# Mutating a nanobody against a KTSC domain-containing protein

Target, a KTSC domain-containing protein (possibly a single domain of it): MDRIRIKSNDLKSVGYDESMQTLEIEFHHGGVYQYFGVPKKIYDGLMKSVLSHGQYHTRYIKNRYRHEKSL

Starting nanobody (both chains numbered sequentially): DVQLVESGGGLVQAGGSLRVSCAASGRTSDIFILGWFRQAPGKEREFVAAIDDLFGETYYADSVKGRFTISRDSAKNTVYLQMNSLKPEDTAVYYCAAGDRFVLPRDFSEERVNYWGQGTQVTVSS

A model of the two together, with the target as the first chain:
């Protein structure tokens, strides 16, 4: 999945596949995770949030969507 | 673009109830948070309540907590403010507000507002 580098303390890059509703996050501490069943509005919220990317991820993504470590 | 239109304002006796509505139109998919602000004569506009557009989380000003309820009907692109146990100090113009960035409801302030409604007058008589 193509990812966009972002300026964040915790997240290094983010990608989204709307057809698969799959969010992919690379972390600075290592590891790439895929989150499944993620609506586009959740991804848009991550990219257009006043919250830090890490705060948004912890609050709205980490424990809301099934995920797997890819690397 | 987003347009917000309030309705439901009026005159009500103290202790009474009133519901104001705000209909959103245009690019409503750009909205992440909605809320109500109010301005009494001679006072600064103040926050009343907010609801986020993703999860339905709410936050209320202390002065209205337990008396007012904000809610949203996504099928109608409409947000409501149910106002119970009204007091004369609730008399104000009530403004619908929307933001195009995600923010916690507790942090929704005027600088986060991208779109304002025209306002609807609520008058509470003693």
């Amino acid at each position: 999945m193509d990812r966009i580098r972002i300026k964040s303390n915790d997240l290094k890059s983010v990608g989204y596949d709307e057809s698969m509703q799959t969010l992919e996050i690379e972390f600075h501490h290592g590891g790439v995770y895929q989150y499944f069943g993620v609506p586009k509005k959740i991804y848009d919220g991550l990219m257009k949030s006043v919250l830090s990317h890490g705060q948004y991820h912890t609050r709205y993504i980490k424990n809301r969507y099934r995920h797997e470590k890819s690397l | 673009d987003v347009q917000l239109v309030e309705s439901g304002g009026g005159l009500v006796q103290a202790g009474g109830s009133l519901r104001v509505s705000c209909a959103a139109s245009g690019r409503t998919s750009d909205i992440f948070i909605l809320g109500w602000f109010r301005q009494a004569p001679g006072k600064e506009r103040e926050f009343v309540a907010a609801i986020d557009d993703l999860f339905g989380e709410t936050y209320y000003a202390d002065s209205v907590k337990g008396r007012f309820t904000i809610s949203r009907d996504s099928a109608k692109n409409t947000v409501y403010l149910q106002m119970n146990s009204l007091k004369p100090e609730d008399t104000a113009v009530y403004y619908c507000a929307a933001g195009d960035r995600f923010v916690l409801p507790r942090d929704f302030s005027e600088e986060r507002v991208n779109y304002w409604g025209q306002g609807t007058q609520v008058t509470v008589s003693s």

All structures and binding effects here were computed, and it would take experiments to confirm them.

## Round 1: F102->W

The nanobody's F102, in CDR3, lay against target residues S49, L51, Y56 and Y60, while its backbone hydrogen-bonded to the backbone of target K48 and V50. With tryptophan there, predicted binding was weaker, and the starting design remained the baseline.

The mutant could not be placed reliably on the target, so its contacts were unknown. The larger indole ring may have been too bulky for the space between the target's loop and its helical tyrosines.

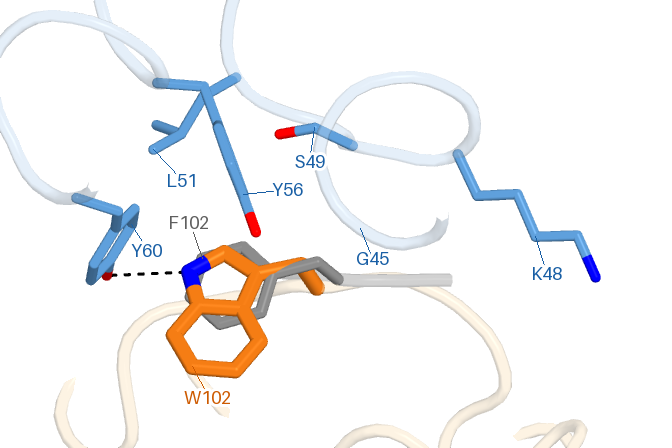
F102->W near target K48, S49, L51, Y56 and Y60, with the old side chain in gray, the new one in orange and target residues in blue. The close-ups each come from a single predicted structure, whose polar contacts are dashed; the text follows the consensus of the predictions, so the two can differ.

## Round 2: L54->W/F55->L

Both mutations were in CDR2, where L54 touched target K41 and I42, and F55 touched target I42, Y60 and R64. The pair scored below the baseline and was dropped.

No dependable binding arrangement emerged. Tryptophan could have crowded the target helix, or leucine could have fitted poorly in place of the ring, but the two effects could not be separated.

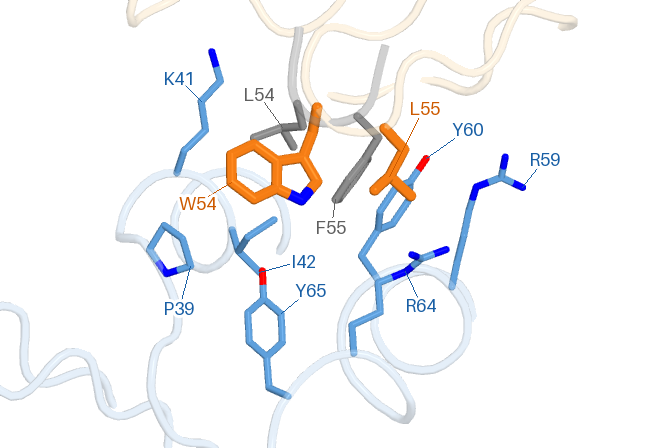
L54->W/F55->L beside target K41, I42, Y60 and R64.

## Round 3: D53->S/V103->I

D53 in CDR2 formed a salt bridge with target K41, and V103 in CDR3 rested on the target's loop residue V50. This variant was expected to be a weaker binder, so neither mutation was kept.

Its position on the target was uncertain. Serine removed a negative charge and isoleucine added a little bulk, and either or both might have been responsible.

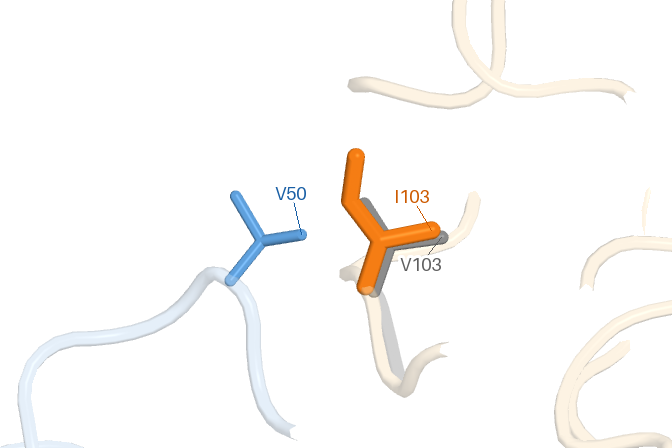
V103->I next to target V50.

## Round 4: R112->D

R112, toward the end of CDR3, leaned against target V50. Reversing its charge left the ranking essentially unchanged, and the baseline stayed.

D112 had no lasting contact with the target, while the nanobody's L54 picked up one with target Y56. Arginine's contribution was probably small, although that new contact might have masked a loss.

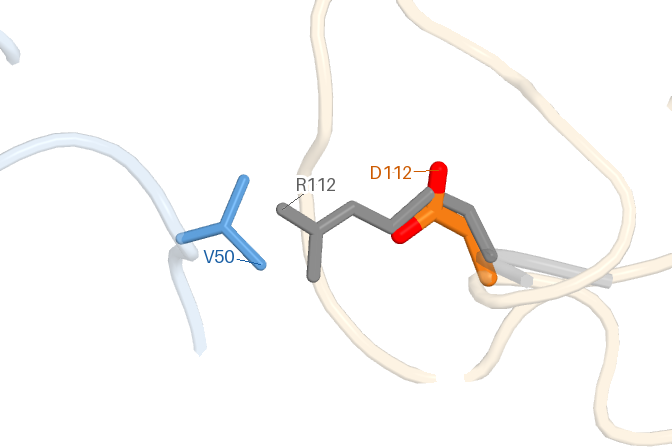
R112->D with target V50.

## Round 5: E57->D/R112->V

E57 in CDR2 made a salt bridge with target R59, and R112 had its contact with target V50. The double mutant ranked worse and was set aside.

The prediction did not settle on a binding mode. Aspartate kept the charge but shortened its reach, while valine put a short, branched side chain in a CDR3 position that had held a long one. Which mattered was unclear.

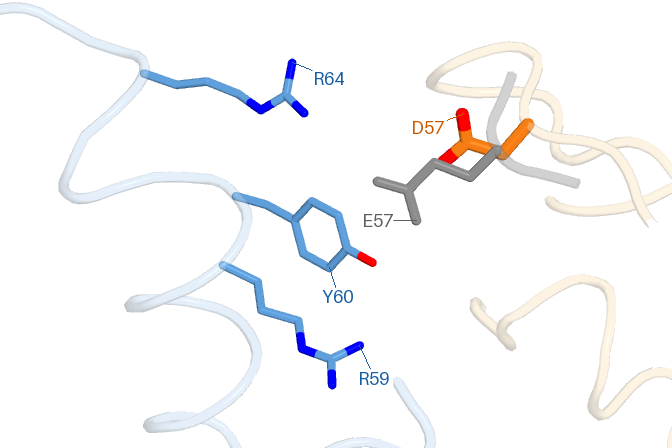
E57->D near target R59, Y60 and R64.

## Round 6: R101->D/L104->V

In CDR3, R101 lay along target K48 and V50, and L104 met target L51 and R59. Predicted binding was much weaker, and the baseline was retained.

There was no trustworthy complex to inspect. Both replacements were shorter, and one reversed a charge, so the pair may have stripped support from either side of the backbone hydrogen bonds at nanobody position 102.

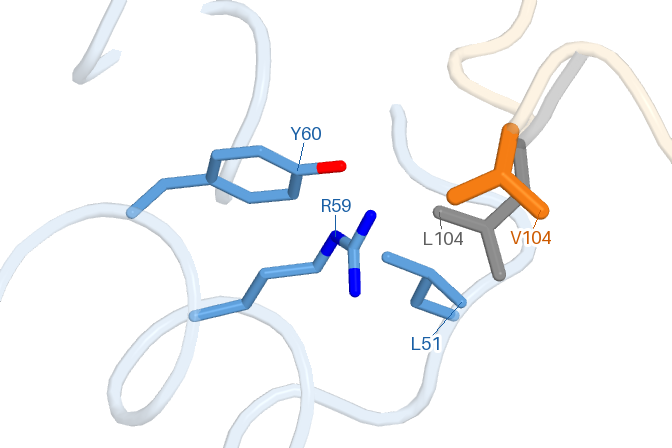
L104->V, overlaid on the earlier design's pose, with target L51, R59 and Y60.

## Round 7: D53->Q/F102->E

These mutations replaced D53, the salt-bridge partner of target K41, and F102, the ring lying against target S49, L51, Y56 and Y60. The result scored below the baseline and was discarded.

How it would bind remained unresolved. A carboxylate is costly to bury among leucine and tyrosine side chains, which made E102 a plausible cause, though Q53 could have contributed.

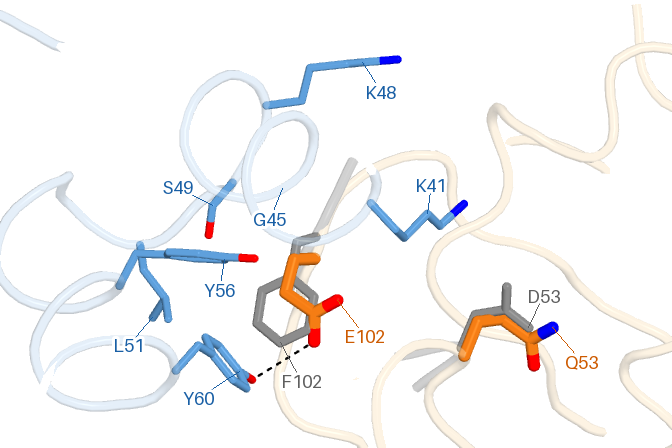
D53->Q/F102->E among target K41, K48, L51, Y56 and Y60.

## Round 8: F55->L/F102->R

Here both phenylalanines touching target Y60 were changed. F55 also reached target I42 and R64, and F102 reached S49, L51 and Y56. The variant was expected to be a weaker binder and was not carried forward.

Again no reliable placement was found. Arginine may have been too long and too polar for this largely hydrophobic spot. However, F55->L had also been part of the weaker pair in round 2, so it remained a suspect too.

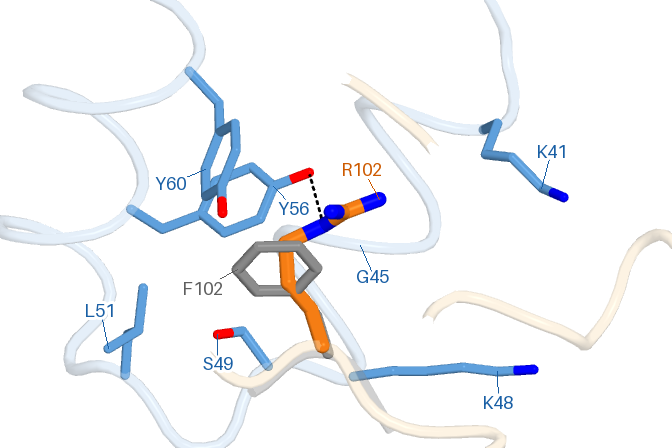
F102->R with target K48, S49, L51, Y56 and Y60.

## Round 9: E57->L

Leucine replaced the CDR2 glutamate that paired with target R59. Predicted binding was about the same, so the baseline kept E57.

L57 did not stay in contact with the target. The salt bridge therefore appeared dispensable, perhaps because exposed charges gain little by pairing when water can satisfy them instead.

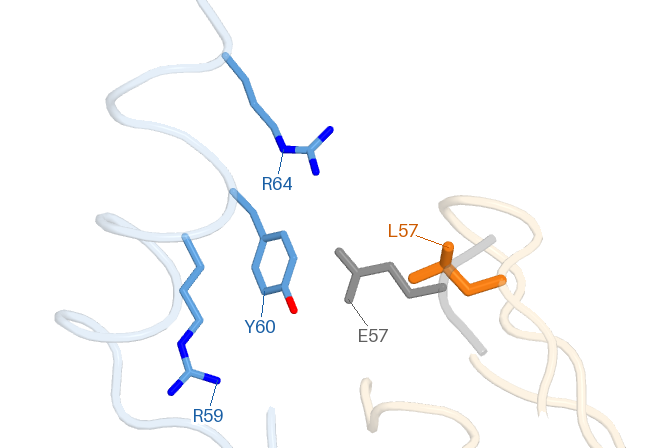
E57->L beside target R59, Y60 and R64.

## Round 10: D53->G/D100->N

D53 was salt-bridged to target K41, whereas D100 in CDR3 only grazed target K48. Removing both charges gave a design that scored level with the baseline, and it was not adopted.

G53 made no persistent target contact, N100 still just brushed K48, and the nanobody's L54 gained a contact with target Y56. The bridge to K41 was apparently not essential in this combination. That suggested its loss alone did not explain rounds 3 and 7, although glycine can behave differently from serine or glutamine in a loop.

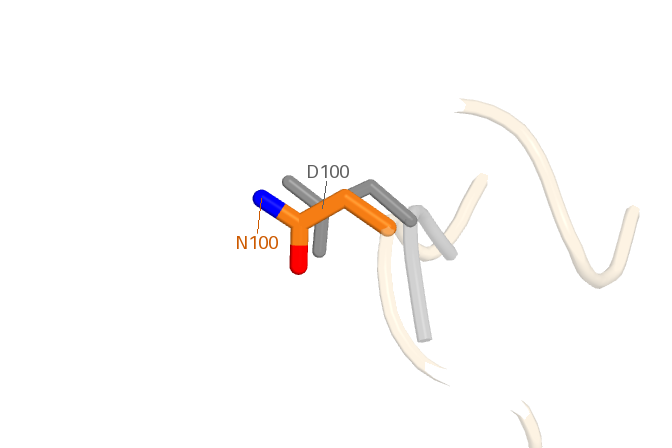
D100->N, with no target residue close enough to be drawn.

## Round 11: R112->Y

This mutation put an aromatic ring in place of the CDR3 arginine that touched target V50. Predicted binding was stronger, and the mutant became the baseline.

Y112 contacted the same valine, so the contacts alone did not explain the gain. A broad ring may have covered V50 better than a flexible, charged chain, or it may have steadied CDR3. Simply removing the positive charge seemed insufficient, since aspartate had brought no benefit.

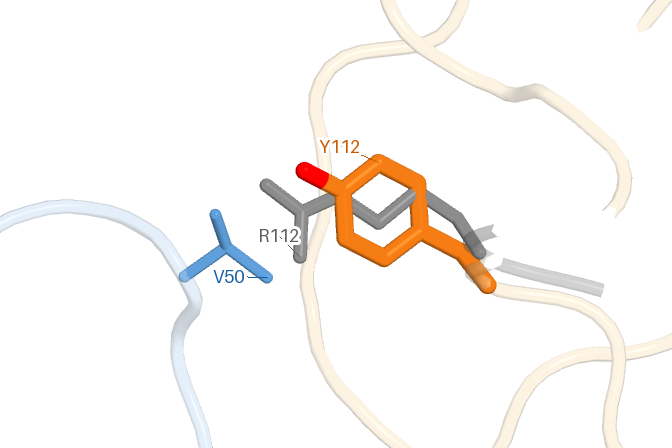
R112->Y next to target V50.

## Round 12: E57->I/R101->Y

In the new baseline, E57 only skimmed target Y60, while R101 hydrogen-bonded to the backbone of target S49 and touched V50. The double mutant ranked far worse, and both mutations were dropped.

It had no convincing position on the target. Because leucine had been tolerated at nanobody position 57, losing R101 seemed the likelier cause. Tyrosine could hardly reproduce arginine's reach and hydrogen bonding, but that mutation was not tested alone.

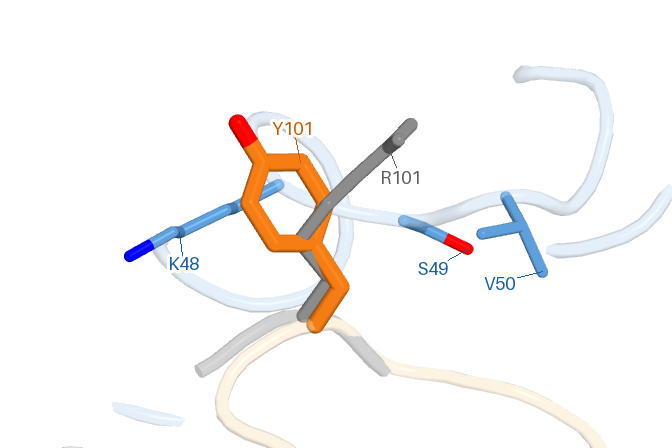
R101->Y near target K48, S49 and V50.

## Round 13: F55->I/F102->L

F55 contacted target I42, Y60 and R64. F102 contacted target S49, L51, Y56 and Y60, with backbone hydrogen bonds to K48 and V50. With both rings replaced by aliphatic side chains, the design was expected to be a stronger binder. It took over as the baseline, with Y112 retained.

I55 kept Y60 and R64 but lost I42. L102 lost L51 while preserving its other contacts, including the backbone bonds. The nanobody's L54 now also reached target Y56 and Y60. Smaller hydrophobic residues may have let the two loops settle more closely around those tyrosines, though neither mutation could be credited individually.

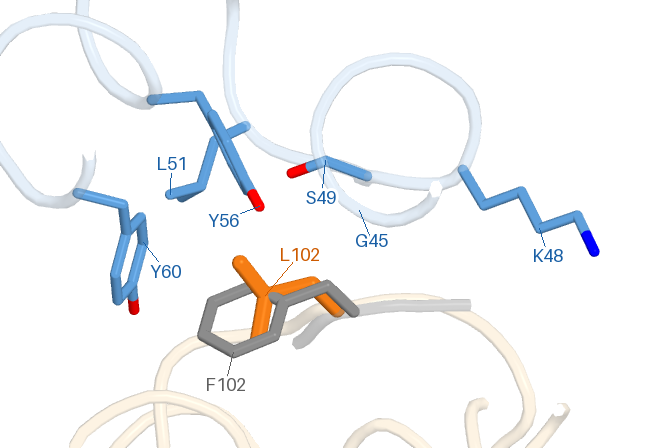
F102->L among target G45, K48, S49, L51, Y56 and Y60.

## Round 14: I31->D/R101->W

I31 in CDR1 hydrogen-bonded through its backbone to target K41, and R101 in this baseline lay against target V50. The pair scored far below the baseline and was rejected.

The mutant's binding mode could not be established. Aspartate might have disturbed CDR1, and tryptophan might have crowded the target loop. Every replacement of R101 had now accompanied a large drop, which pointed toward that arginine, although a second mutation was always present.

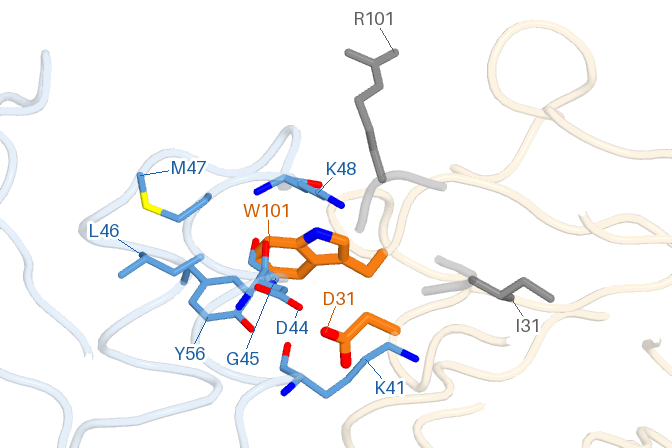
I31->D/R101->W, overlaid on the earlier design's pose, with target K41, D44, G45 and K48.

## Round 15: L104->I

L104 in CDR3 sat against target L51 and R59. Swapping it for its isomer made no real difference to predicted binding, so leucine stayed.

I104 touched the same residues. This position seemed to accept either branching pattern in a hydrophobic side chain of that size.

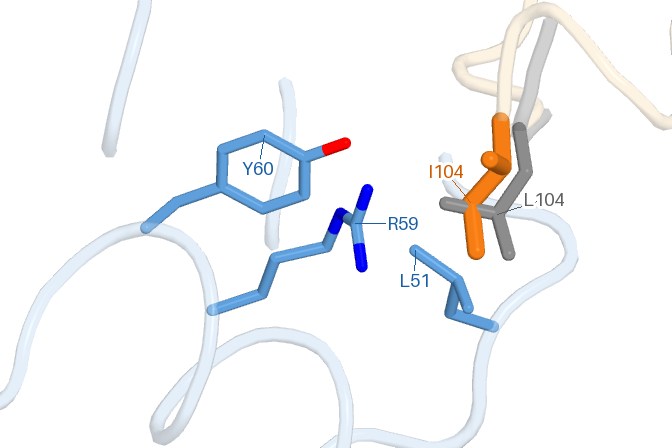
L104->I with target L51, R59 and Y60.

## Round 16: L102->V

L102 touched target S49, Y56 and Y60 and held the backbone hydrogen bonds to K48 and V50. Shortening it to valine gave a design that ranked better and became the baseline.

V102 preserved all of those interactions and added a contact with target G45. In CDR1, the nanobody's S29 regained the backbone hydrogen bond to target K41 seen in the starting design. Valine's compact shape may have allowed a closer approach to the helix, and its preference for an extended backbone may have suited the pairing with the target loop.

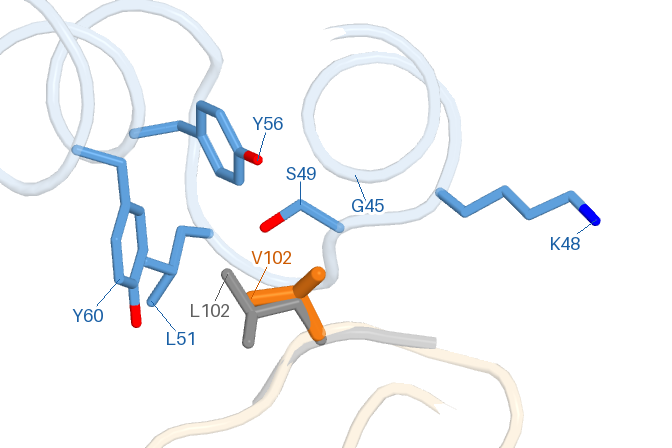
L102->V beside target G45, K48, S49, Y56 and Y60.

## What the predictions favor for this target

The best design came from round 16 and carried F55->I/F102->V/R112->Y relative to the start. It ranked far better than the starting nanobody, although confidence in its predicted interface was only moderate.

Final sequence: DVQLVESGGGLVQAGGSLRVSCAASGRTSDIFILGWFRQAPGKEREFVAAIDDLIGETYYADSVKGRFTISRDSAKNTVYLQMNSLKPEDTAVYYCAAGDRVVLPRDFSEEYVNYWGQGTQVTVSS

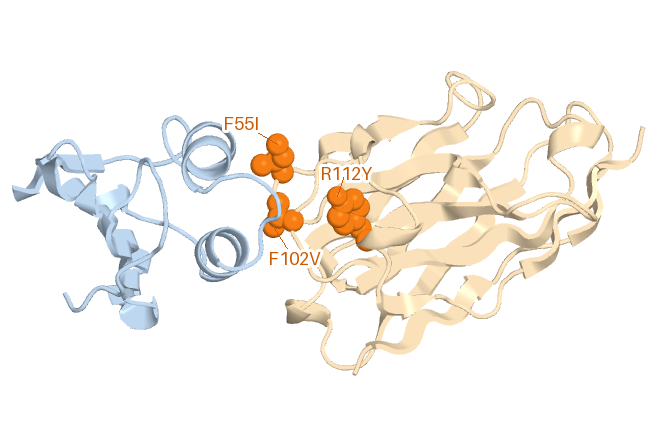
The whole final complex, with the target in pale blue, the nanobody in pale orange and the side chains that differ from the start as orange spheres.

The predictions favored a small, branched hydrophobic residue at nanobody position 102, tucked against target G45, S49, Y56 and Y60, with its backbone paired to K48 and V50. Around it, the nanobody's V103 covered target V50, and leucine or isoleucine at 104 met target L51 and R59. In CDR2, the favored design had aliphatic L54 and I55 spanning target K41, I42, Y56, Y60 and R64. Tyrosine was preferred at 112, though its contact with target V50 was no longer evident in the final model.

CDR1 stayed as it began. In the final complex, S29 and I31 made backbone hydrogen bonds to target K41, D30 formed a salt bridge with target K48, and F32 lay across target K41, D44, G45 and K48. The salt bridges from nanobody D53 and E57 were also present, but each could be lost in at least one variant with little predicted cost.

The predictions argued against extra bulk at nanobody position 102 and, less directly, against a charge there or replacing R101. Overall, they favored compact hydrophobic side chains around the target's Y56 and Y60, with the backbone pairing to its loop left intact.